# Stepwise replacements in an antibody Fv against a phage head-tail connector protein

The target was the phage gp6-like head-tail connector protein from Bacillaceae.

Target sequence: MLEKLKNYLRVTWDDENEDLDQILKRGKDYLNEIAGVELDFEKDSLAIQLLLDFGRYVYNNSFELFEANFESQLLRLSLREGLKEHAENE

Starting Fv, numbered sequentially along each chain: VH: QVQLQESGAEVMKPGASVKISCKATGYSSDDDLAEWVKQRPGHGLEWIGEILLEYGITYYNEKFKGKATFTADTSSNTAYMQLSSLTSEDSAVYYCARIHKAREYWGQGTTLTVSS VL: DIELTQSPATLSVTPGDSVSLSCRASQSINNRLHWYQQKSHESPRLLIKYASKLESGIPSRFSGSGSGTDFTLSINSVETEDFGMYFCQQIFLLPLTFGGGTKLEIK

Every structure and outcome below was computed, and no binding was measured.

## 1. Heavy-chain L33->I

Heavy-chain L33, in CDR-H1, only grazed target N7, Y8 and R10. With isoleucine, predicted affinity rose, and the variant became the incumbent. I33 packed against N7 and Y8, suggesting that a beta-branched side chain fitted this helical surface better. Light-chain K49 also gained packing against target R10, while heavy-chain L52 lost its packing against Y8.

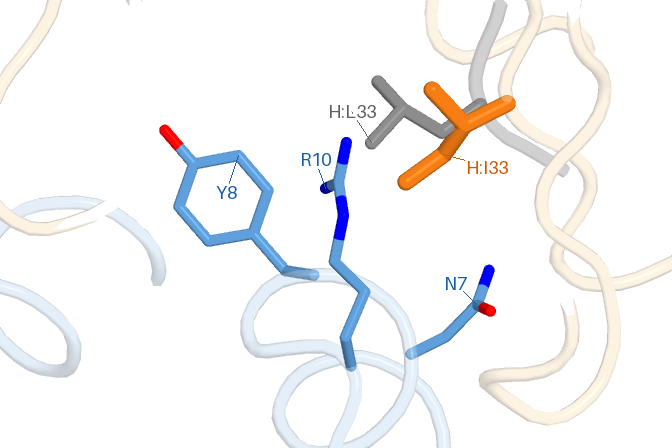
Heavy-chain L33->I, with the old side chain in gray, the new one in orange, and target N7, Y8 and R10 in blue. Throughout, dashed lines are the polar contacts of just the one model drawn; the text follows the consensus of the predictions, so the two can differ.

## 2. Heavy-chain Y55->R / light-chain Y50->L

Heavy-chain Y55 (CDR-H2) hydrogen-bonded to target K4 and lay against K4 and I48. Light-chain Y50 (CDR-L2) bonded to the target L9 backbone and contacted W13 and Y59. The pair was strongly disfavored by the calculation. R55 turned to target K43 and the E42 backbone, L50 kept only W13, and light-chain R32 lost its hydrogen bonds to target Y59 and N60. Removing either tyrosine could have been responsible.

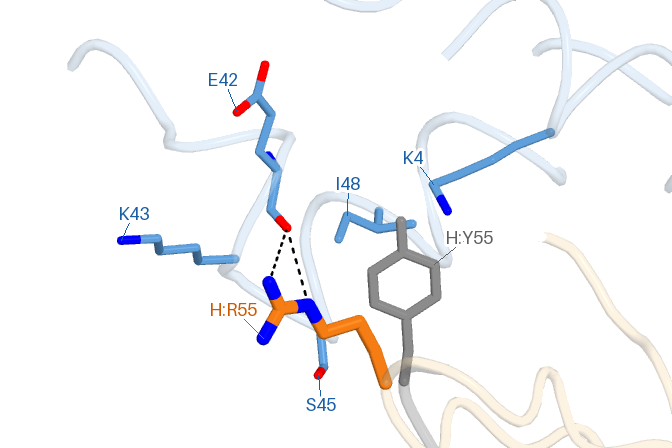
Heavy-chain Y55->R with target K4, E42, K43, S45 and I48.

## 3. Light-chain L96->P

Light-chain L96 (CDR-L3) made marginal contact with target R10 and R56. The proline variant ranked lower. P96 had no consistent contact, light-chain I91 lost its backbone hydrogen bond to R56, and light-chain H34 and K49 no longer packed against R10. Proline's constrained backbone may have shifted the loop and its neighbors.

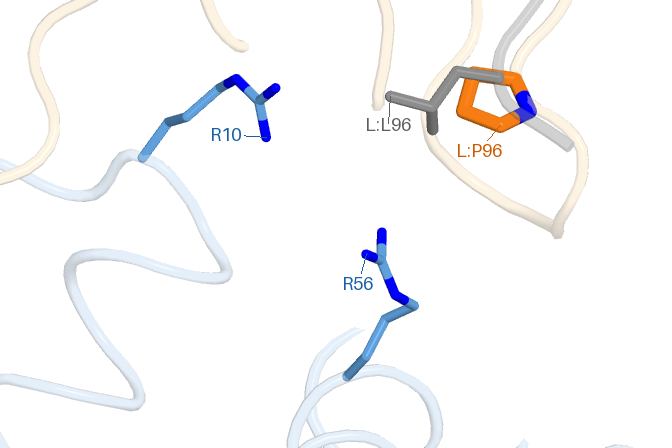
Light-chain L96->P with target R10 and R56.

## 4. Heavy-chain H100->Y

In CDR-H3, heavy-chain H100 brushed target N7. Tyrosine left predicted affinity essentially unchanged and was not retained. It touched N7 just as lightly, so neither ring appeared to contribute much.

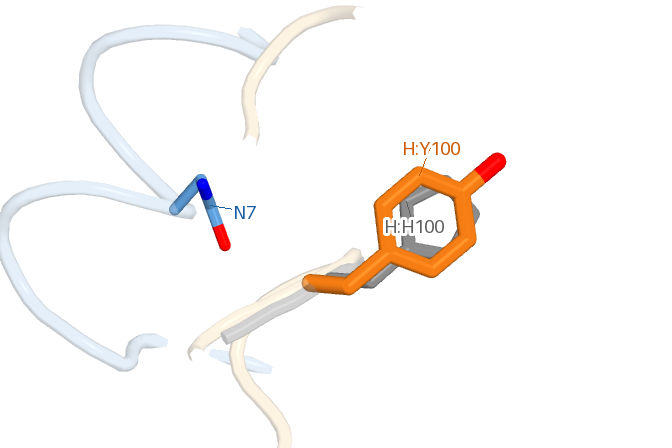
Heavy-chain H100->Y beside target N7.

## 5. Heavy-chain Y59->L

Heavy-chain Y59 (CDR-H2) rested against target Y8, Q49 and D53 and hydrogen-bonded to D53. Predicted affinity fell with leucine, which only skimmed Y8 and D53. This helical patch probably called for the reach of the ring and the polar hydroxyl, both absent from leucine.

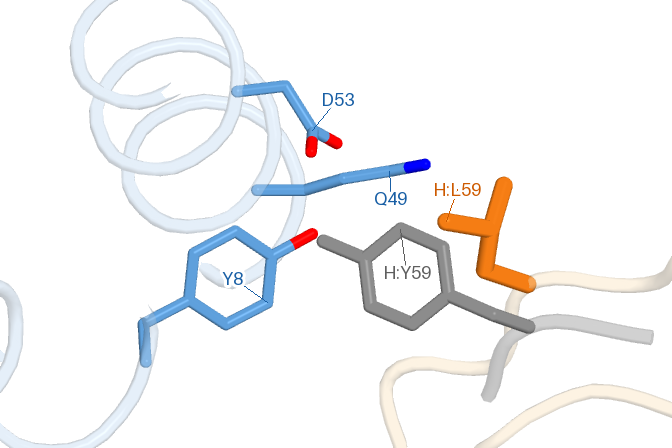
Heavy-chain Y59->L with target Y8, Q49 and D53.

## 6. Heavy-chain I33->L/A102->L

Heavy-chain I33 packed against target N7 and Y8, while A102 (CDR-H3) sat against the target R10, V11 and T12 loop and bonded to N7 through its backbone. The double replacement ranked far lower. L33 returned to its faint starting contacts. L102 contacted K6, N7 and T12 but left R10 and V11, and light-chain K49 lost its hold on R10. Undoing step 1 presumably explained part of the loss, and leucine may have been too bulky at position 102, although it was not tested there alone.

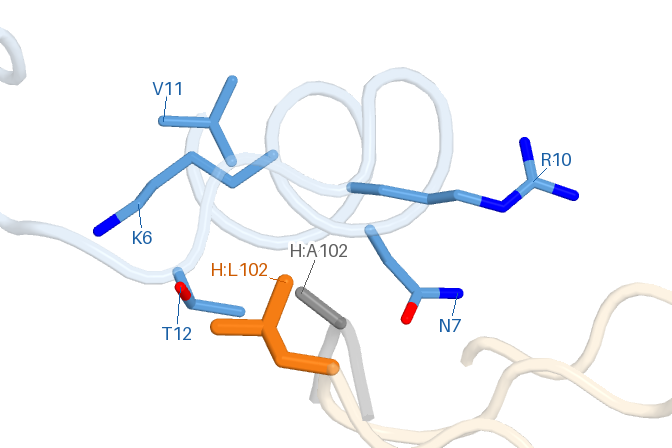
Heavy-chain A102->L with target K6, N7, R10, V11 and T12.

## 7. Heavy-chain D31->E / light-chain L96->D

Heavy-chain D31 (CDR-H1) formed a salt bridge with target K4 and a backbone hydrogen bond to N7; light-chain L96 lightly touched target R10 and R56. The calculation disfavored the combination. D96 gained a salt bridge with R56, but E31 lost the one with K4 and approached target E3. Repulsion between these acids, or the cost of burying D96, may have outweighed the gain.

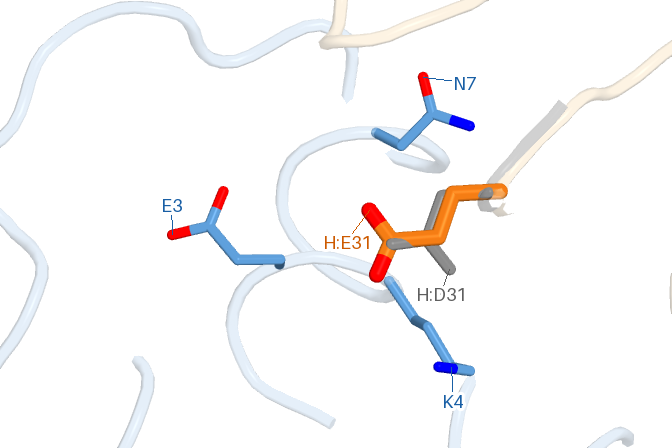
Heavy-chain D31->E with target E3, K4 and N7.

## 8. Light-chain I91->K

The backbone of light-chain I91 (CDR-L3) hydrogen-bonded to target R56. With lysine, predicted affinity fell. That bond disappeared, K91 placed a positive charge near target R10, and light-chain H34 and K49 stopped packing against R10. Charge repulsion was the likely cause.

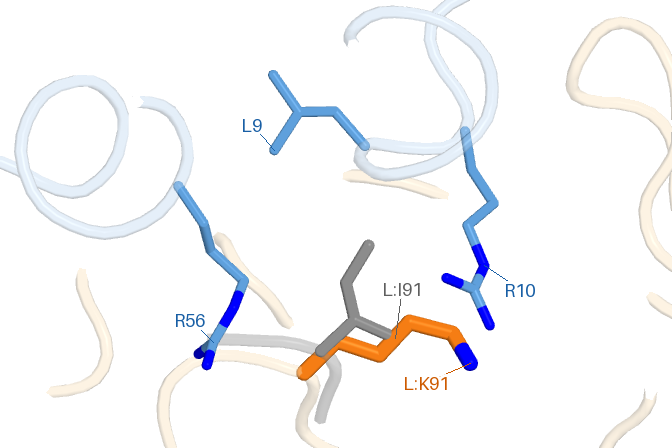
Light-chain I91->K with target L9, R10 and R56.

## 9. Light-chain F92->L

Light-chain F92 (CDR-L3) engaged target N60 through packing and a backbone hydrogen bond. Leucine ranked lower. It preserved these contacts, but light-chain I91 lost its bond to target R56, and light-chain H34 and K49 their packing against R10. Gains elsewhere, including a salt bridge from heavy-chain E50 to R56, did not compensate. The ring may have served indirectly, by positioning the loop.

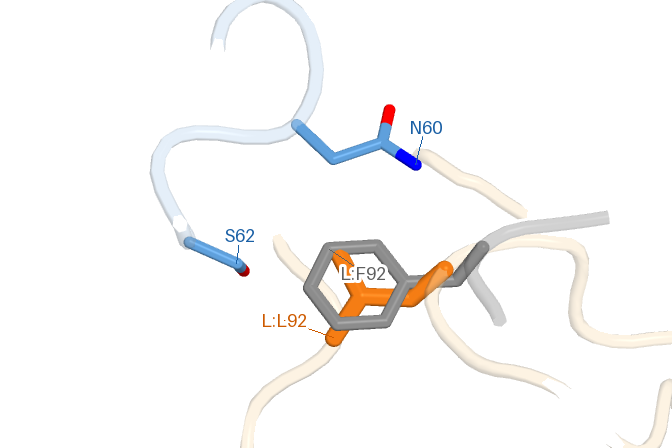
Light-chain F92->L with target N60 and S62.

## 10. Heavy-chain L52->F

Heavy-chain L52 (CDR-H2) scarcely reached the target's own L52. Phenylalanine ranked about level with the incumbent and was not kept. The ring packed against target Y8 and L52, while light-chain K49 lost packing against target R10. The added bulk was apparently accommodated without net benefit.

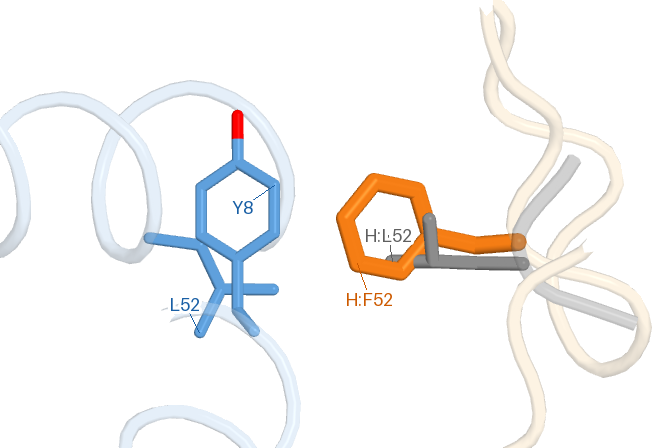
Heavy-chain L52->F with target Y8 and L52.

## 11. Heavy-chain L52->I

The same heavy-chain leucine, still in slight contact with target L52, was changed to isoleucine. The calculation favored this replacement, and it entered the incumbent. I52 only grazed target Y8 and L52, and nothing else was gained, so the contacts did not explain the improvement.

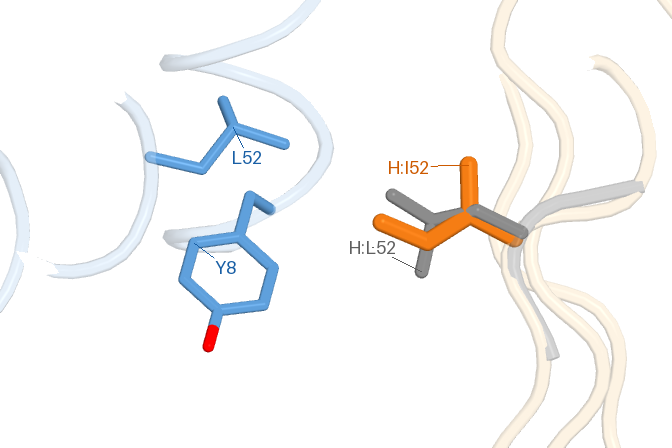
Heavy-chain L52->I with target Y8 and L52.

## 12. Heavy-chain D31->N / light-chain K53->R

Heavy-chain D31 paired with target K4 and bonded to N7, while light-chain K53 (CDR-L2) lay against target W13. Predicted affinity held about steady, and the incumbent stood. N31 gave up the salt bridge but added hydrogen bonds to N7 and the target E3 backbone, plausibly an even exchange. R53 stayed against W13.

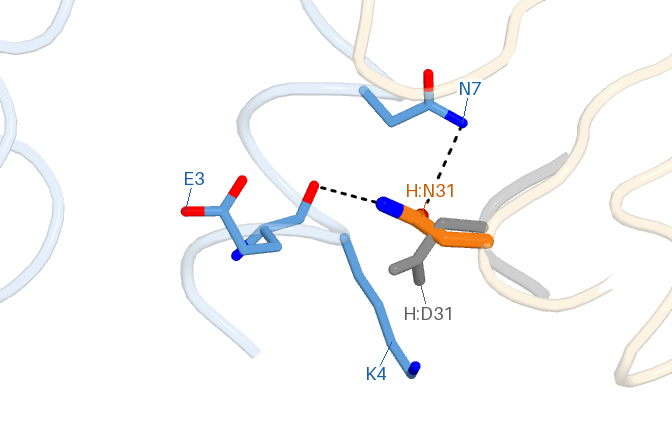
Heavy-chain D31->N with target E3, K4 and N7.

## 13. Light-chain K53->R

Light-chain K53, in contact with target W13, was next replaced alone. The calculation showed no clear preference, and lysine remained. Arginine made the same contact, suggesting that either long, cationic side chain suited the indole ring. By inference, heavy-chain D31->N had also been roughly neutral.

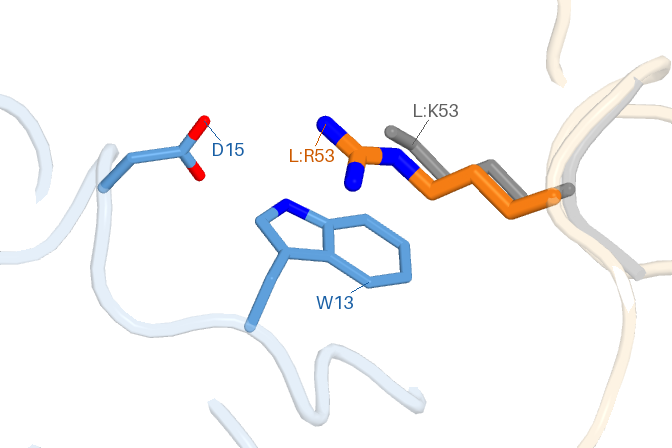
Light-chain K53->R with target W13 and D15.

## 14. Light-chain E55->L/L94->Q

Light-chain E55 (CDR-L2) had no persistent target contact, and L94 (CDR-L3) skimmed target Y8 and R56. Predicted affinity rose, and both replacements were carried forward. Q94 hydrogen-bonded to Y8, which a leucine side chain cannot do, whereas L55 still lacked a regular partner. The new bond offered a plausible explanation, but removing the charge at position 55 could also have mattered.

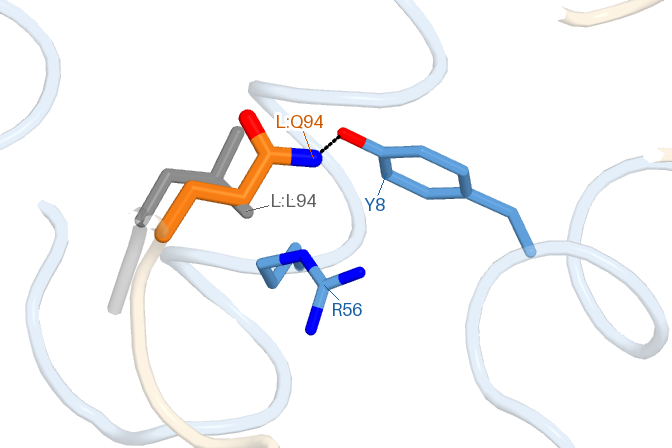
Light-chain L94->Q with target Y8 and R56.

## 15. Heavy-chain Y55->F

In this incumbent, heavy-chain Y55 packed against target K4 and I48 without a hydrogen bond. Phenylalanine ranked about the same and was not adopted. It kept the packing, implying that the ring sufficed and the hydroxyl was dispensable.

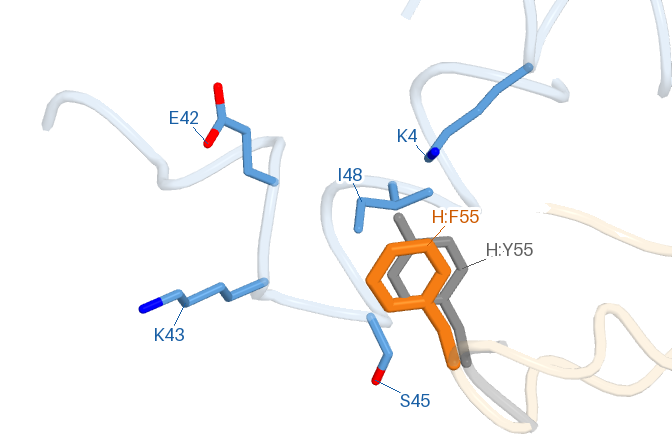
Heavy-chain Y55->F with target K4, E42, K43, S45 and I48.

## 16. Heavy-chain D31->W / light-chain R32->V

Heavy-chain D31 held its salt bridge to target K4 and backbone bond to N7. Light-chain R32 (CDR-L1) lay against target Y59 and hydrogen-bonded to its backbone and to N60. The variant ranked lower. W31 packed against target K4, I48 and L52, but K4 lost its salt bridges to heavy-chain positions 31 and 54. V32 merely rested against N60. Lost polar contacts at either site may have outweighed the added packing.

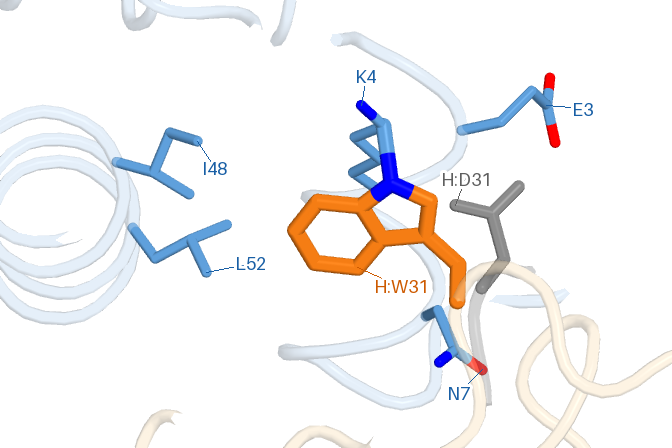
Heavy-chain D31->W with target E3, K4, N7, I48 and L52.

## 17. Light-chain R32->W

Light-chain R32, bonded to target Y59 and N60, was then replaced alone. Predicted affinity fell sharply. Tryptophan packed against target L9, Y59 and N60 and still bonded to N60, but the bond to the Y59 backbone was gone, as was light-chain H34 packing against target R10. The rigid ring probably could not reproduce arginine's flexible reach and may have crowded its neighbors.

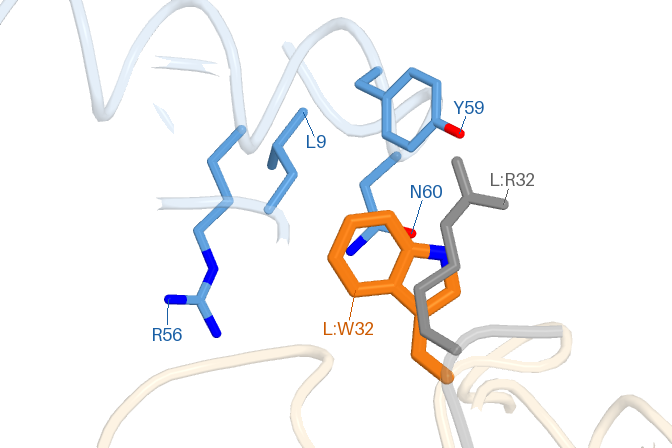
Light-chain R32->W with target L9, R56, Y59 and N60.

## 18. Heavy-chain K101->L

Heavy-chain K101 (CDR-H3) hydrogen-bonded to target N7 through its backbone. Leucine was neither favored nor disfavored, and the incumbent was retained. The bond persisted, consistent with a contact that depended little on the side chain.

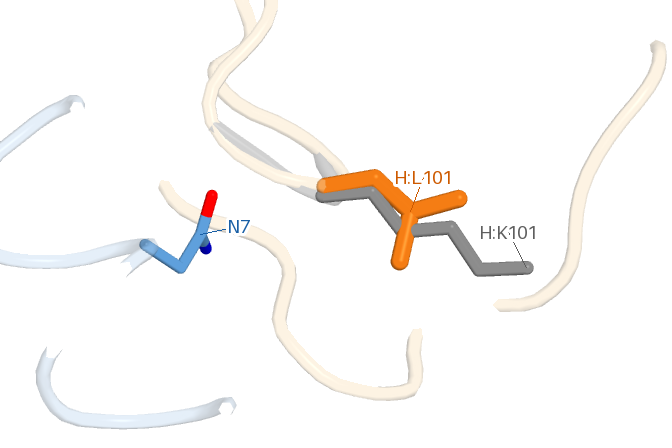
Heavy-chain K101->L beside target N7.

## Final design

The best design combined heavy-chain L33->I/L52->I with light-chain E55->L/L94->Q and ranked far higher than the starting Fv.

Final sequence: VH: QVQLQESGAEVMKPGASVKISCKATGYSSDDDIAEWVKQRPGHGLEWIGEIILEYGITYYNEKFKGKATFTADTSSNTAYMQLSSLTSEDSAVYYCARIHKAREYWGQGTTLTVSS VL: DIELTQSPATLSVTPGDSVSLSCRASQSINNRLHWYQQKSHESPRLLIKYASKLLSGIPSRFSGSGSGTDFTLSINSVETEDFGMYFCQQIFLQPLTFGGGTKLEIK

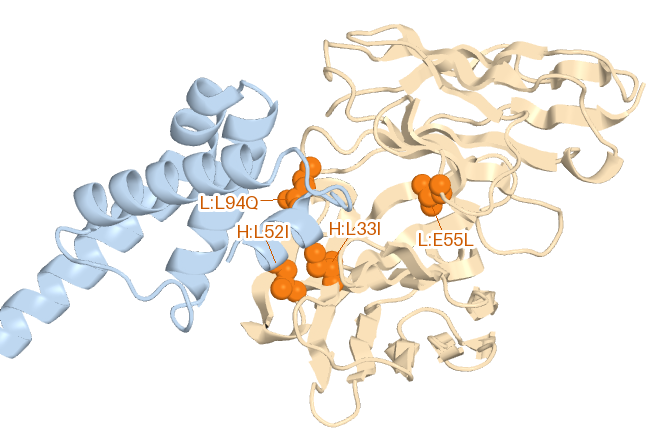
The final complex, with the target in pale blue, the binder in pale orange and side chains that differ from the start as orange spheres.

## What the predictions favored

The modelled interface centered on target K4, N7, Y8 and R10, extending to W13 and the region from R56 to N60. Acidic residues met the basic ones: heavy-chain D31 and E54 paired with K4, and heavy-chain E35 and E50 with R10, although asparagine appeared acceptable at position 31. The CDR-H3 backbone held N7, and the replacements at heavy-chain 100 and 101 were tolerated.

Around target Y8, the predictions favored isoleucine at heavy-chain 33 and 52, tyrosine at heavy-chain 59, and glutamine at light-chain 94, the last tested only together with light-chain L55. Either tyrosine or phenylalanine served at heavy-chain 55. Near target Y59 and N60, they favored arginine at light-chain 32 and phenylalanine at light-chain 92. Paired replacements suggested, less firmly, keeping light-chain Y50 and a small residue at heavy-chain 102.

The predictions argued against a positive charge at light-chain 91 beside target R10, proline at light-chain 96, and possibly a longer acid at heavy-chain 31 near target E3. Extra packing alone was no reliable route to higher predicted affinity, particularly when it displaced hydrogen bonds or salt bridges.